Side-chain replacements in a minibinder against Microbacterium CheY

This site on the Microbacterium chemotaxis protein CheY mixes arginines, lysine and acidic residues with nonpolar valine, leucine and tryptophan. A binder has to cover the nonpolar surface without burying charges that lack a partner. All structures and outcomes here come from a predictive model, and real binding may differ.

Target sequence: MTLPAEVEVRWRRVPEGTARRAVSRALLAELLPGASFAARCARCGGDHGRLRVSGADAAVSVSYAEGWALVVAASGASRVGLDAVPVAVTGLERVLPGADARSWARVEAVLKADGRGLTVDPARVRFAADPAGADWSARVGDGPALTGWDVPGPPGIVVAVALPTRG

Starting binder, 76 residues: MTREEAEEYVRNLVFFKFQATPEQFDAIFATLEDVDPDPVDDDNFYNLDDLNPSDPEDLKVLRAQFRWLLDQARRR

In silico complex, binder last:
Amino acid sequence: MTLPAEVEVRWRRVPEGTARRAVSRALLAELLPGASFAARCARCGGDHGRLRVSGADAAVSVSYAEGWALVVAASGASRVGLDAVPVAVTGLERVLPGADARSWARVEAVLKADGRGLTVDPARVRFAADPAGADWSARVGDGPALTGWDVPGPPGIVVAVALPTRG
Amino acid sequence: MTREEAEEYVRNLVFFKFQATPEQFDAIFATLEDVDPDPVDDDNFYNLDDLNPSDPEDLKVLRAQFRWLLDQARRR
């Protein structure tokens, strides 16, 4: 399945010596010209809060894996989650039994789109087939449905995107 | 679970989102018992991918968040 036209993913290698945030922000500016991006923490004012967009009607998410910076922009959405996981990952069984890179990328994308991230137990994420044509659907516990896609990524990296299901 | 098991669980949760060397991870975990946990909210968690453990202010945030995650893991 392919992403909806309003959802765009882009990635770029982070050059040695370059801050990976500079790369992800440049990618976001390419996807949303004229927009500004801020991650101000409501608790302390530091730059580690939820990444928010001003100047465009969109949600964004960023992820980094093995020297790559990846971003997603979802025009018209309130939330979106993107996660990138190396195919060669090991040790995921300790966090989520039976997990591999693909299933972990899906779980993470869902939790980021849900808005609570890893503060939620990853085992609470449940997946199902999506009859409306997406690659899969998910819920976190009894929460509202999310819609998701497995998307192409850089070599050796699996990528998933999720966003709340439009009602 | 044990402290060591909980540390391994937390490392695995954040490993790919947080570009840190094993030495940087060890340094973050070494004094977590002395760190007040950062309570859960949406704003604190989405930005883990963007934090730099070599920046002293980012390190404070990472340690507080890792303490919170460690406490949650130990309860499981």
């Amino acid at each position: 399945m392919t992403l909806p036209a309003e959802v765009e993913v882009r990635w770029r290698r982070v050059p040695e010596g370059t801050a990976r945030r500079a790369v992800s922000r440049a990618l976001l500016a390419e996807l949303l010209p004229g927009a500004s991006f801020a991650a101000r923490c409501a608790r302390c004012g530091g730059d580690h809060g939820r990444l928010r967009v001003s100047g465009a009607d969109a949600a964004v998410s960023v992820s980094y894996a093995e020297g790559w910076a990846l971003v997603v922009a979802a025009s018209g959405a309130s939330r979106v989650g993107l996660d990138a996981v190396p195919v060669a990952v090991t040790g995921l069984e300790r966090v989520l039994p039976g997990a591999d890179a693909r299933s972990w990328a899906r779980v993470e994308a869902v939790l980021k789109a849900d808005g609570r991230g890893l503060t939620v137990d990853p085992a609470r994420v449940r997946f199902a087939a999506d009859p409306a044509g997406a690659d899969w659907s998910a819920r976190v516990g009894d929460g509202p449905a999310l819609t998701g896609w497995d998307v192409p990524g850089p070599p050796g990296i699996v990528v998933a995107v999720a966003l709340p299901t439009r009602g | 679970m044990t402290r060591e098991e909980a540390e391994e669980y937390v490392r695995n949760l954040v490993f790919f989102k947080f570009q840190a060397t094993p030495e940087q991870f060890d340094a973050i975990f070494a004094t977590l018992e002395d760190v007040d946990p950062d309570p859960v909210d949406d704003d604190n968690f989405y930005n883990l991918d963007d934090l730099n453990p070599s920046d002293p202010e980012d390190l404070k945030v990472l340690r507080a968040q890792f303490r919170w995650l460690l406490d949650q893991a130990r309860r499981r």

Each design modifies the baseline, the best binder so far, and is compared with it. Replacements are always in the binder, and because they come in pairs, their individual contributions can only be inferred.

Tyr46Ala/Trp68Arg gives stronger predicted binding and becomes the baseline. In binder helix 3, Tyr46 lies against target Arg50 and Lys112, whereas alanine meets target Gly115. The salt bridge to target Arg50 passes from binder Asp42 to Asp43. Removing the ring may let the helix settle differently, although position 68 in helix 4, without a lasting target contact, could contribute indirectly.

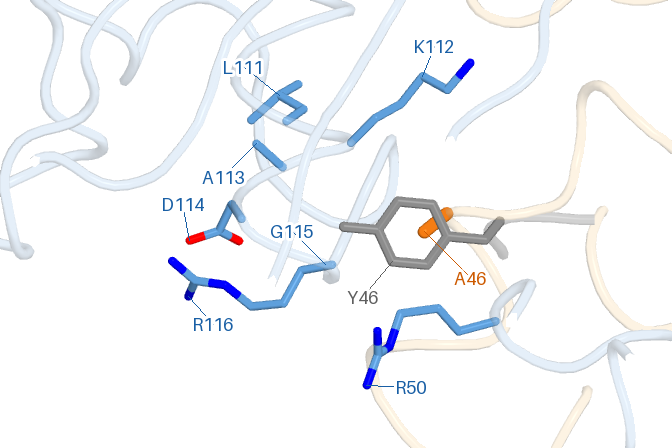
Tyr46Ala near target Arg50, Lys112 and Gly115, with the old side chain gray, the new one orange and target residues blue. In every panel, a dashed line is a polar contact in that particular model; the text follows the consensus of the predictions, so the two can differ.

With Thr31Asp/Leu62Ile, the binder is more likely to bind, by the model, and both replacements are kept. Neither loop position 31 nor position 62 in helix 4 holds the target before or after, and binder Lys17 loses some packing against target Glu108. The contacts do not explain the gain.

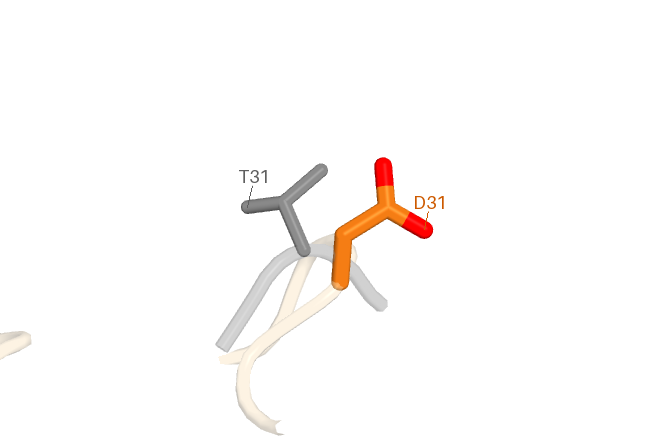
Thr31Asp, with no target residue near enough to show.

Phe16Gln/Asp50Val makes predicted binding much weaker. In binder helix 1, Phe16 covers target Val89 through Leu92 and Val95; glutamine keeps only the Leu92 packing and hydrogen-bonds to the Thr90 backbone. In helix 3, valine gives up Asp50's salt bridges to target Arg21 and Arg25 and its hydrogen bond to Tyr64. Both plausibly mismatch their surroundings, one polar against a greasy patch and the other greasy among charges.

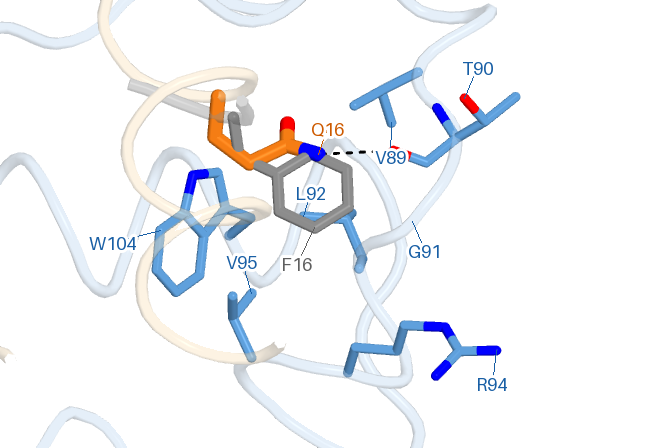
Phe16Gln beside target Val89, Thr90, Leu92 and Val95.

Predicted binding is weaker with Gln19Val/Arg76Leu. Binder loop residue Gln19 rests on target Pro86, and the terminal Arg76 pairs with target Asp121. Neither shorter, nonpolar substitute maintains a contact, suggesting that reach, charge or both matter here.

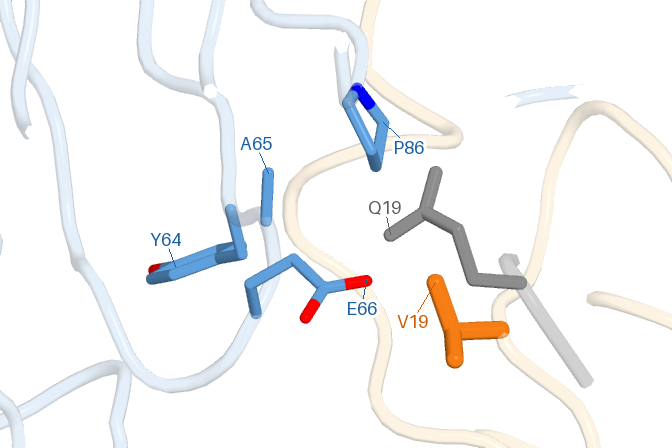
Gln19Val near target Tyr64, Glu66 and Pro86.

Phe16Val/Phe25Ile strengthens predicted binding and is carried forward. Valine covers less of the target than the ring does, but retains Val89 and Leu92 and adds Trp104, while binder Phe15 reaches target Thr90. A large side chain therefore seems unnecessary at 16. Position 25 in helix 2 has no persistent target contact in either form.

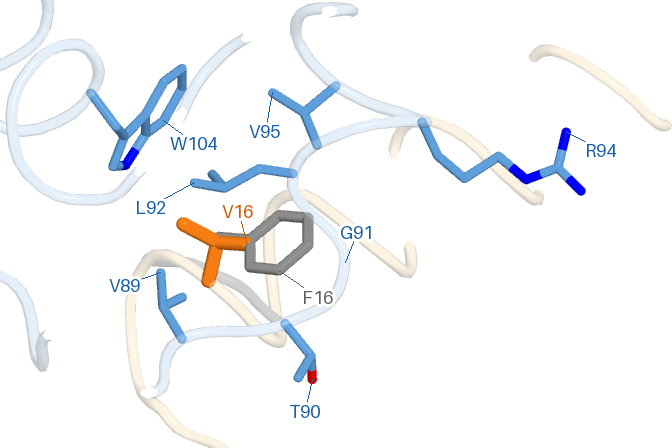
Phe16Val among target Val89, Leu92 and Trp104.

The Lys17His/Asp42Ile design is less likely to bind, by the model. In binder helix 1, Lys17 forms a salt bridge with target Glu108, which the mostly neutral histidine exchanges for a hydrogen bond and contact with target Leu118. Isoleucine in helix 3 keeps Asp42's contact with target Arg116 and adds Gly115, but removes a negative charge from a basic neighborhood. Either change in charge could be responsible.

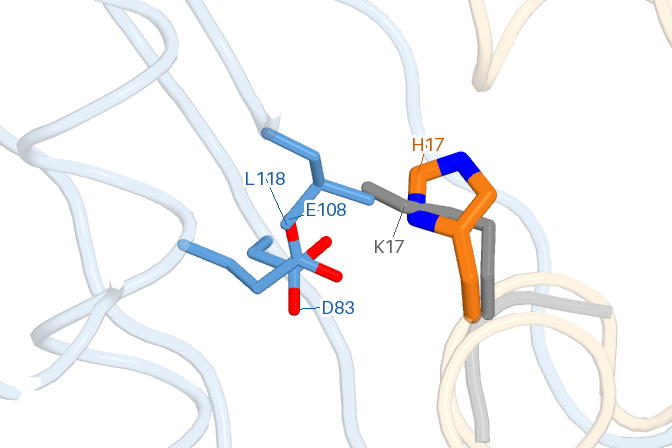
Lys17His with target Asp83, Glu108 and Leu118.

Phe15Glu/Asn52Glu leaves predicted binding about the same, so the baseline stands. Binder Glu15 hydrogen-bonds to target Thr90 in place of the ring's packing, and loop residue Glu52 turns a glancing contact with target Arg20 into a salt bridge. These polar gains may merely offset the cost of shedding water and the contacts lost with target Arg43 and Arg79.

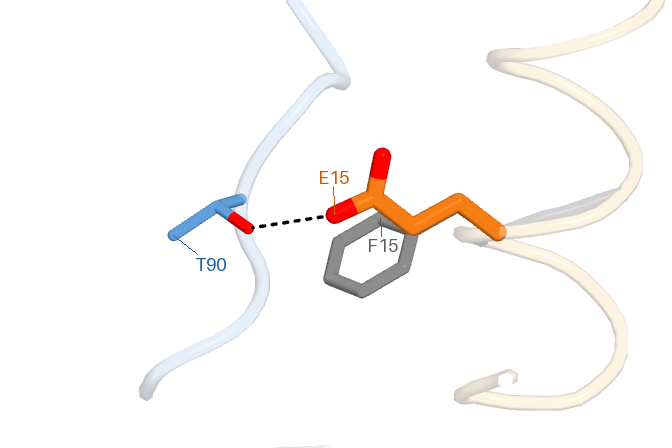
Phe15Glu next to target Thr90.

For Lys17Phe/Phe66Tyr, predicted binding is much weaker. Binder Phe17 lies against target Glu108 and Leu118 but cannot replace lysine's salt bridge, probably leaving the carboxylate covered and unpaired. Binder Leu13 also loses target Leu118, which Tyr66 in helix 4 only grazes.

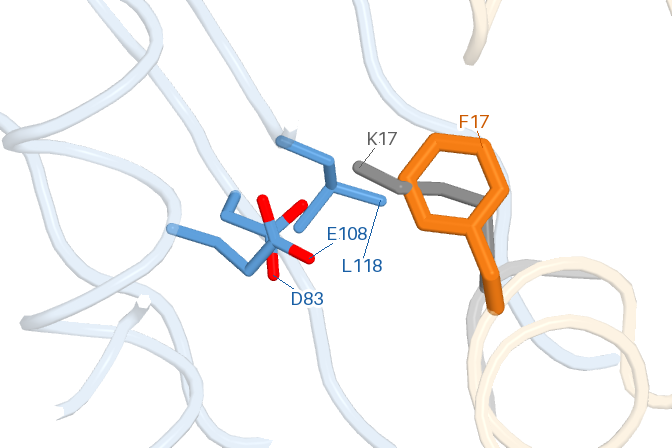
Lys17Phe near target Asp83, Glu108 and Leu118.

Val16Pro/Leu32Asp is far less likely to bind, by the model. Proline loses valine's contacts with target Val89, Leu92 and Trp104, and the bridge from binder Lys17 to target Glu108 disappears. Lacking a backbone amide hydrogen, proline may distort helix 1. Binder loop position 32 has no stable target contact either way, though a charge there might disturb the fold.

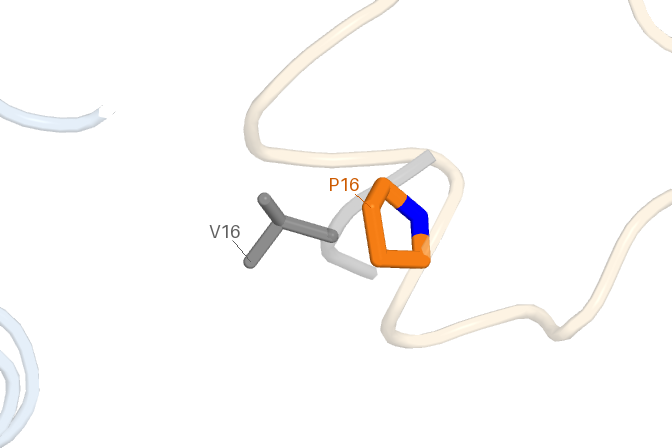
Val16Pro, with the old binder overlaid on the new pose and no target residue close enough to draw.

Asp42Ala/Ala46Val weakens predicted binding. Binder position 42 loses its charge and its contact with target Arg116, while Val46 extends beyond target Gly115 to Arg50 and Arg116. The added packing does not compensate. Together with the earlier tyrosine replacement, this is consistent with a preference for little bulk at 46, though the lost acid could equally explain it.

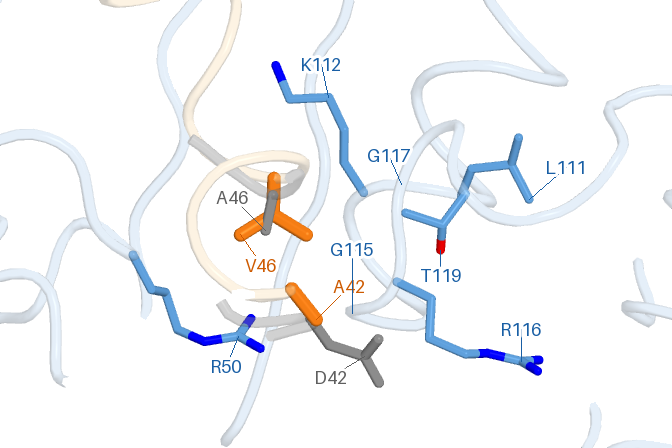
Asp42Ala/Ala46Val beside target Arg50, Gly115 and Arg116.

Much weaker predicted binding follows from Asn12Phe/Leu51Asp. In binder helix 1, phenylalanine trades asparagine's contact with target Arg94 for Gly91, Leu92 and Val95. Binder loop position 51 keeps its backbone hydrogen bond to target Arg20, but aspartate loses leucine's packing against target His48. The new nonpolar contacts apparently cannot make up for what is lost.

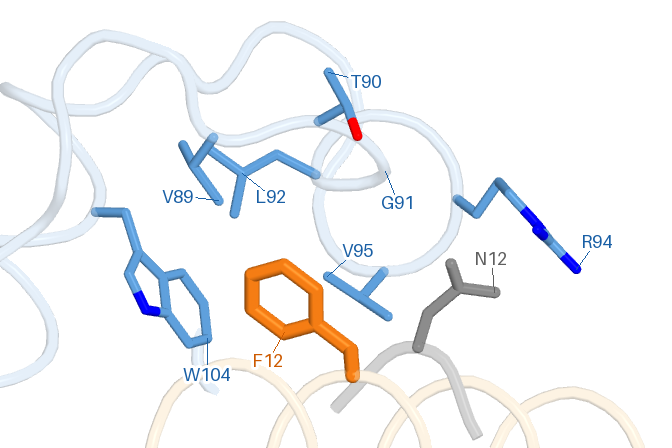
Asn12Phe near target Gly91, Leu92, Arg94 and Val95.

The model rates Lys17Asn/Asp58Trp as far less likely to bind. Short, neutral asparagine only brushes target Trp104 and Glu108, so the salt bridge is again missing. In binder helix 4, tryptophan loses Asp58's marginal contact with target Arg21. The loss at position 17 seems the likelier cause.

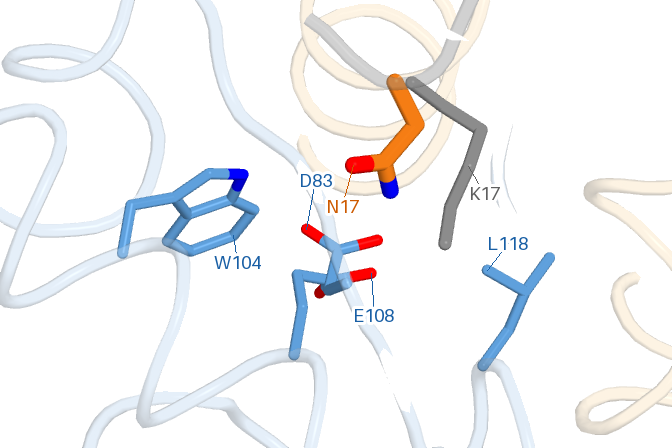
Lys17Asn with target Trp104, Glu108 and Leu118.

Val16Phe/Lys17Tyr gives weaker predicted binding. The restored ring at binder position 16 spreads over more of the target, adding Thr90, Gly91 and Val95. Tyrosine lies against target Glu108 and Leu118 without pairing charges, suggesting that broader coverage does not substitute for lysine's salt bridge.

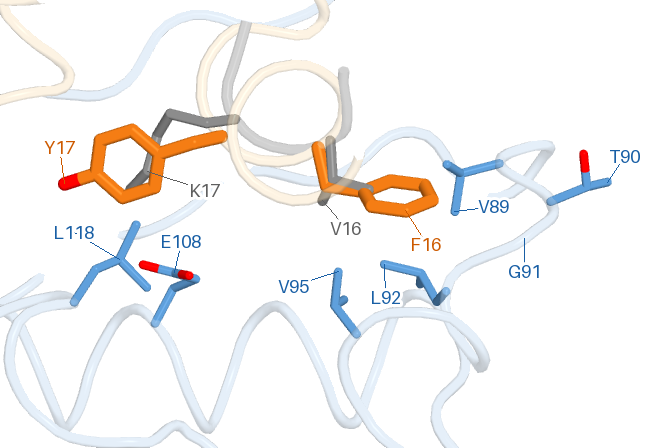
Val16Phe/Lys17Tyr among target Val89, Leu92, Glu108 and Leu118.

With Lys17Tyr/Gln19Pro, predicted binding is much weaker. Here tyrosine offers target Glu108 a hydrogen bond in place of the salt bridge, and proline loses Gln19's contact with target Pro86. The steeper decline than in the preceding design may reflect proline's constraint on the loop, the absence of Phe16, or both.

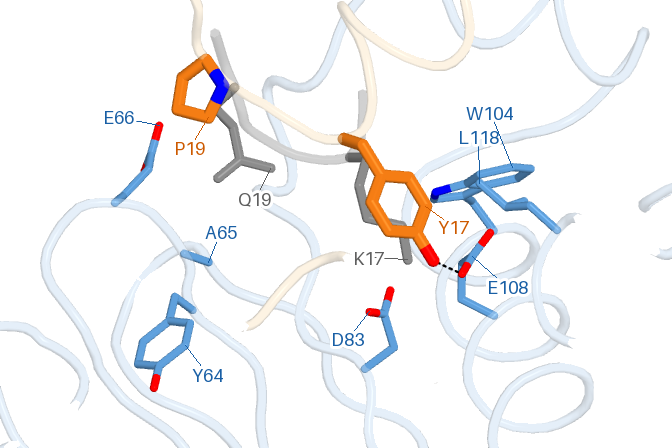
Lys17Tyr/Gln19Pro near target Pro86, Glu108 and Leu118.

Val16Gly/Asp41Leu yields stronger predicted binding and becomes the baseline. Binder loop residue Asp41 has no lasting contact, whereas leucine lies along target Cys41, Ala42 and Arg43. Glycine surrenders valine's packing, but its backbone hydrogen-bonds to target Trp104, and binder Asn12 gains hydrogen bonds to target Arg94. The benefit may come from the new loop packing, a closer approach of helix 1, or both.

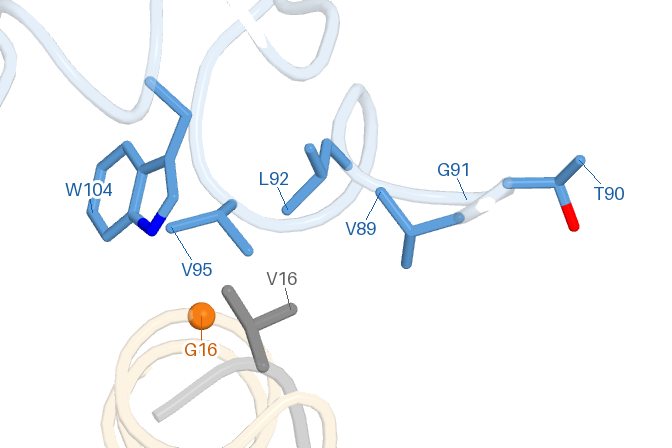
Val16Gly beside target Val89, Leu92 and Trp104.

This design is the best overall. It carries Phe16Gly/Phe25Ile/Thr31Asp/Asp41Leu/Tyr46Ala/Leu62Ile/Trp68Arg, its predicted binding is much stronger than that of the starting binder, and its interface is modelled with confidence.

Final sequence: MTREEAEEYVRNLVFGKFQATPEQIDAIFADLEDVDPDPVLDDNFANLDDLNPSDPEDLKVIRAQFRRLLDQARRR

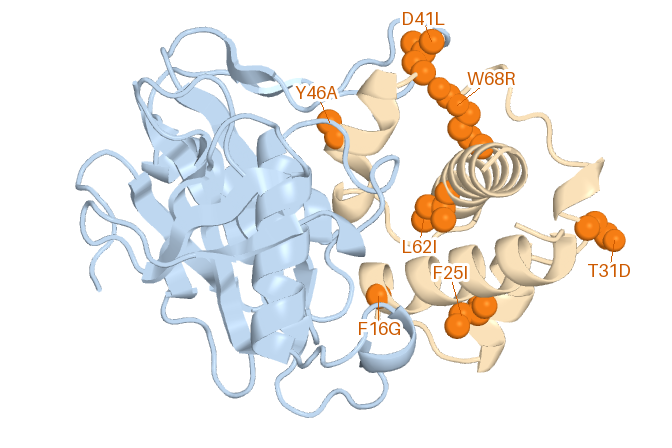
The final complex, with the target pale blue, the binder pale orange and side chains that differ from the start as orange spheres.

The predictions favor a binder that answers this target's charges. In helix 1, that means lysine at 17 facing target Glu108; every design replacing it fares worse, although each also carries a second replacement. In helix 3, it means acids: Asp43 for target Arg52, Asp49 for target Lys112, Asp50 for target Arg21, Arg25 and Tyr64, and probably Asp42 as well.

Around these pairs, the favored binder places nonpolar Leu13 on target Leu118, Leu41 along the target's Cys41 loop and Leu51 on target His48. It keeps polar Asn12 against target Arg94 and Gln19 against target Pro86, and accommodates small residues at 16 and 46. The predictions argue against proline at binder positions 16 or 19, aspartate at 51, and trading an established salt bridge at 17 or 50 for nonpolar contact.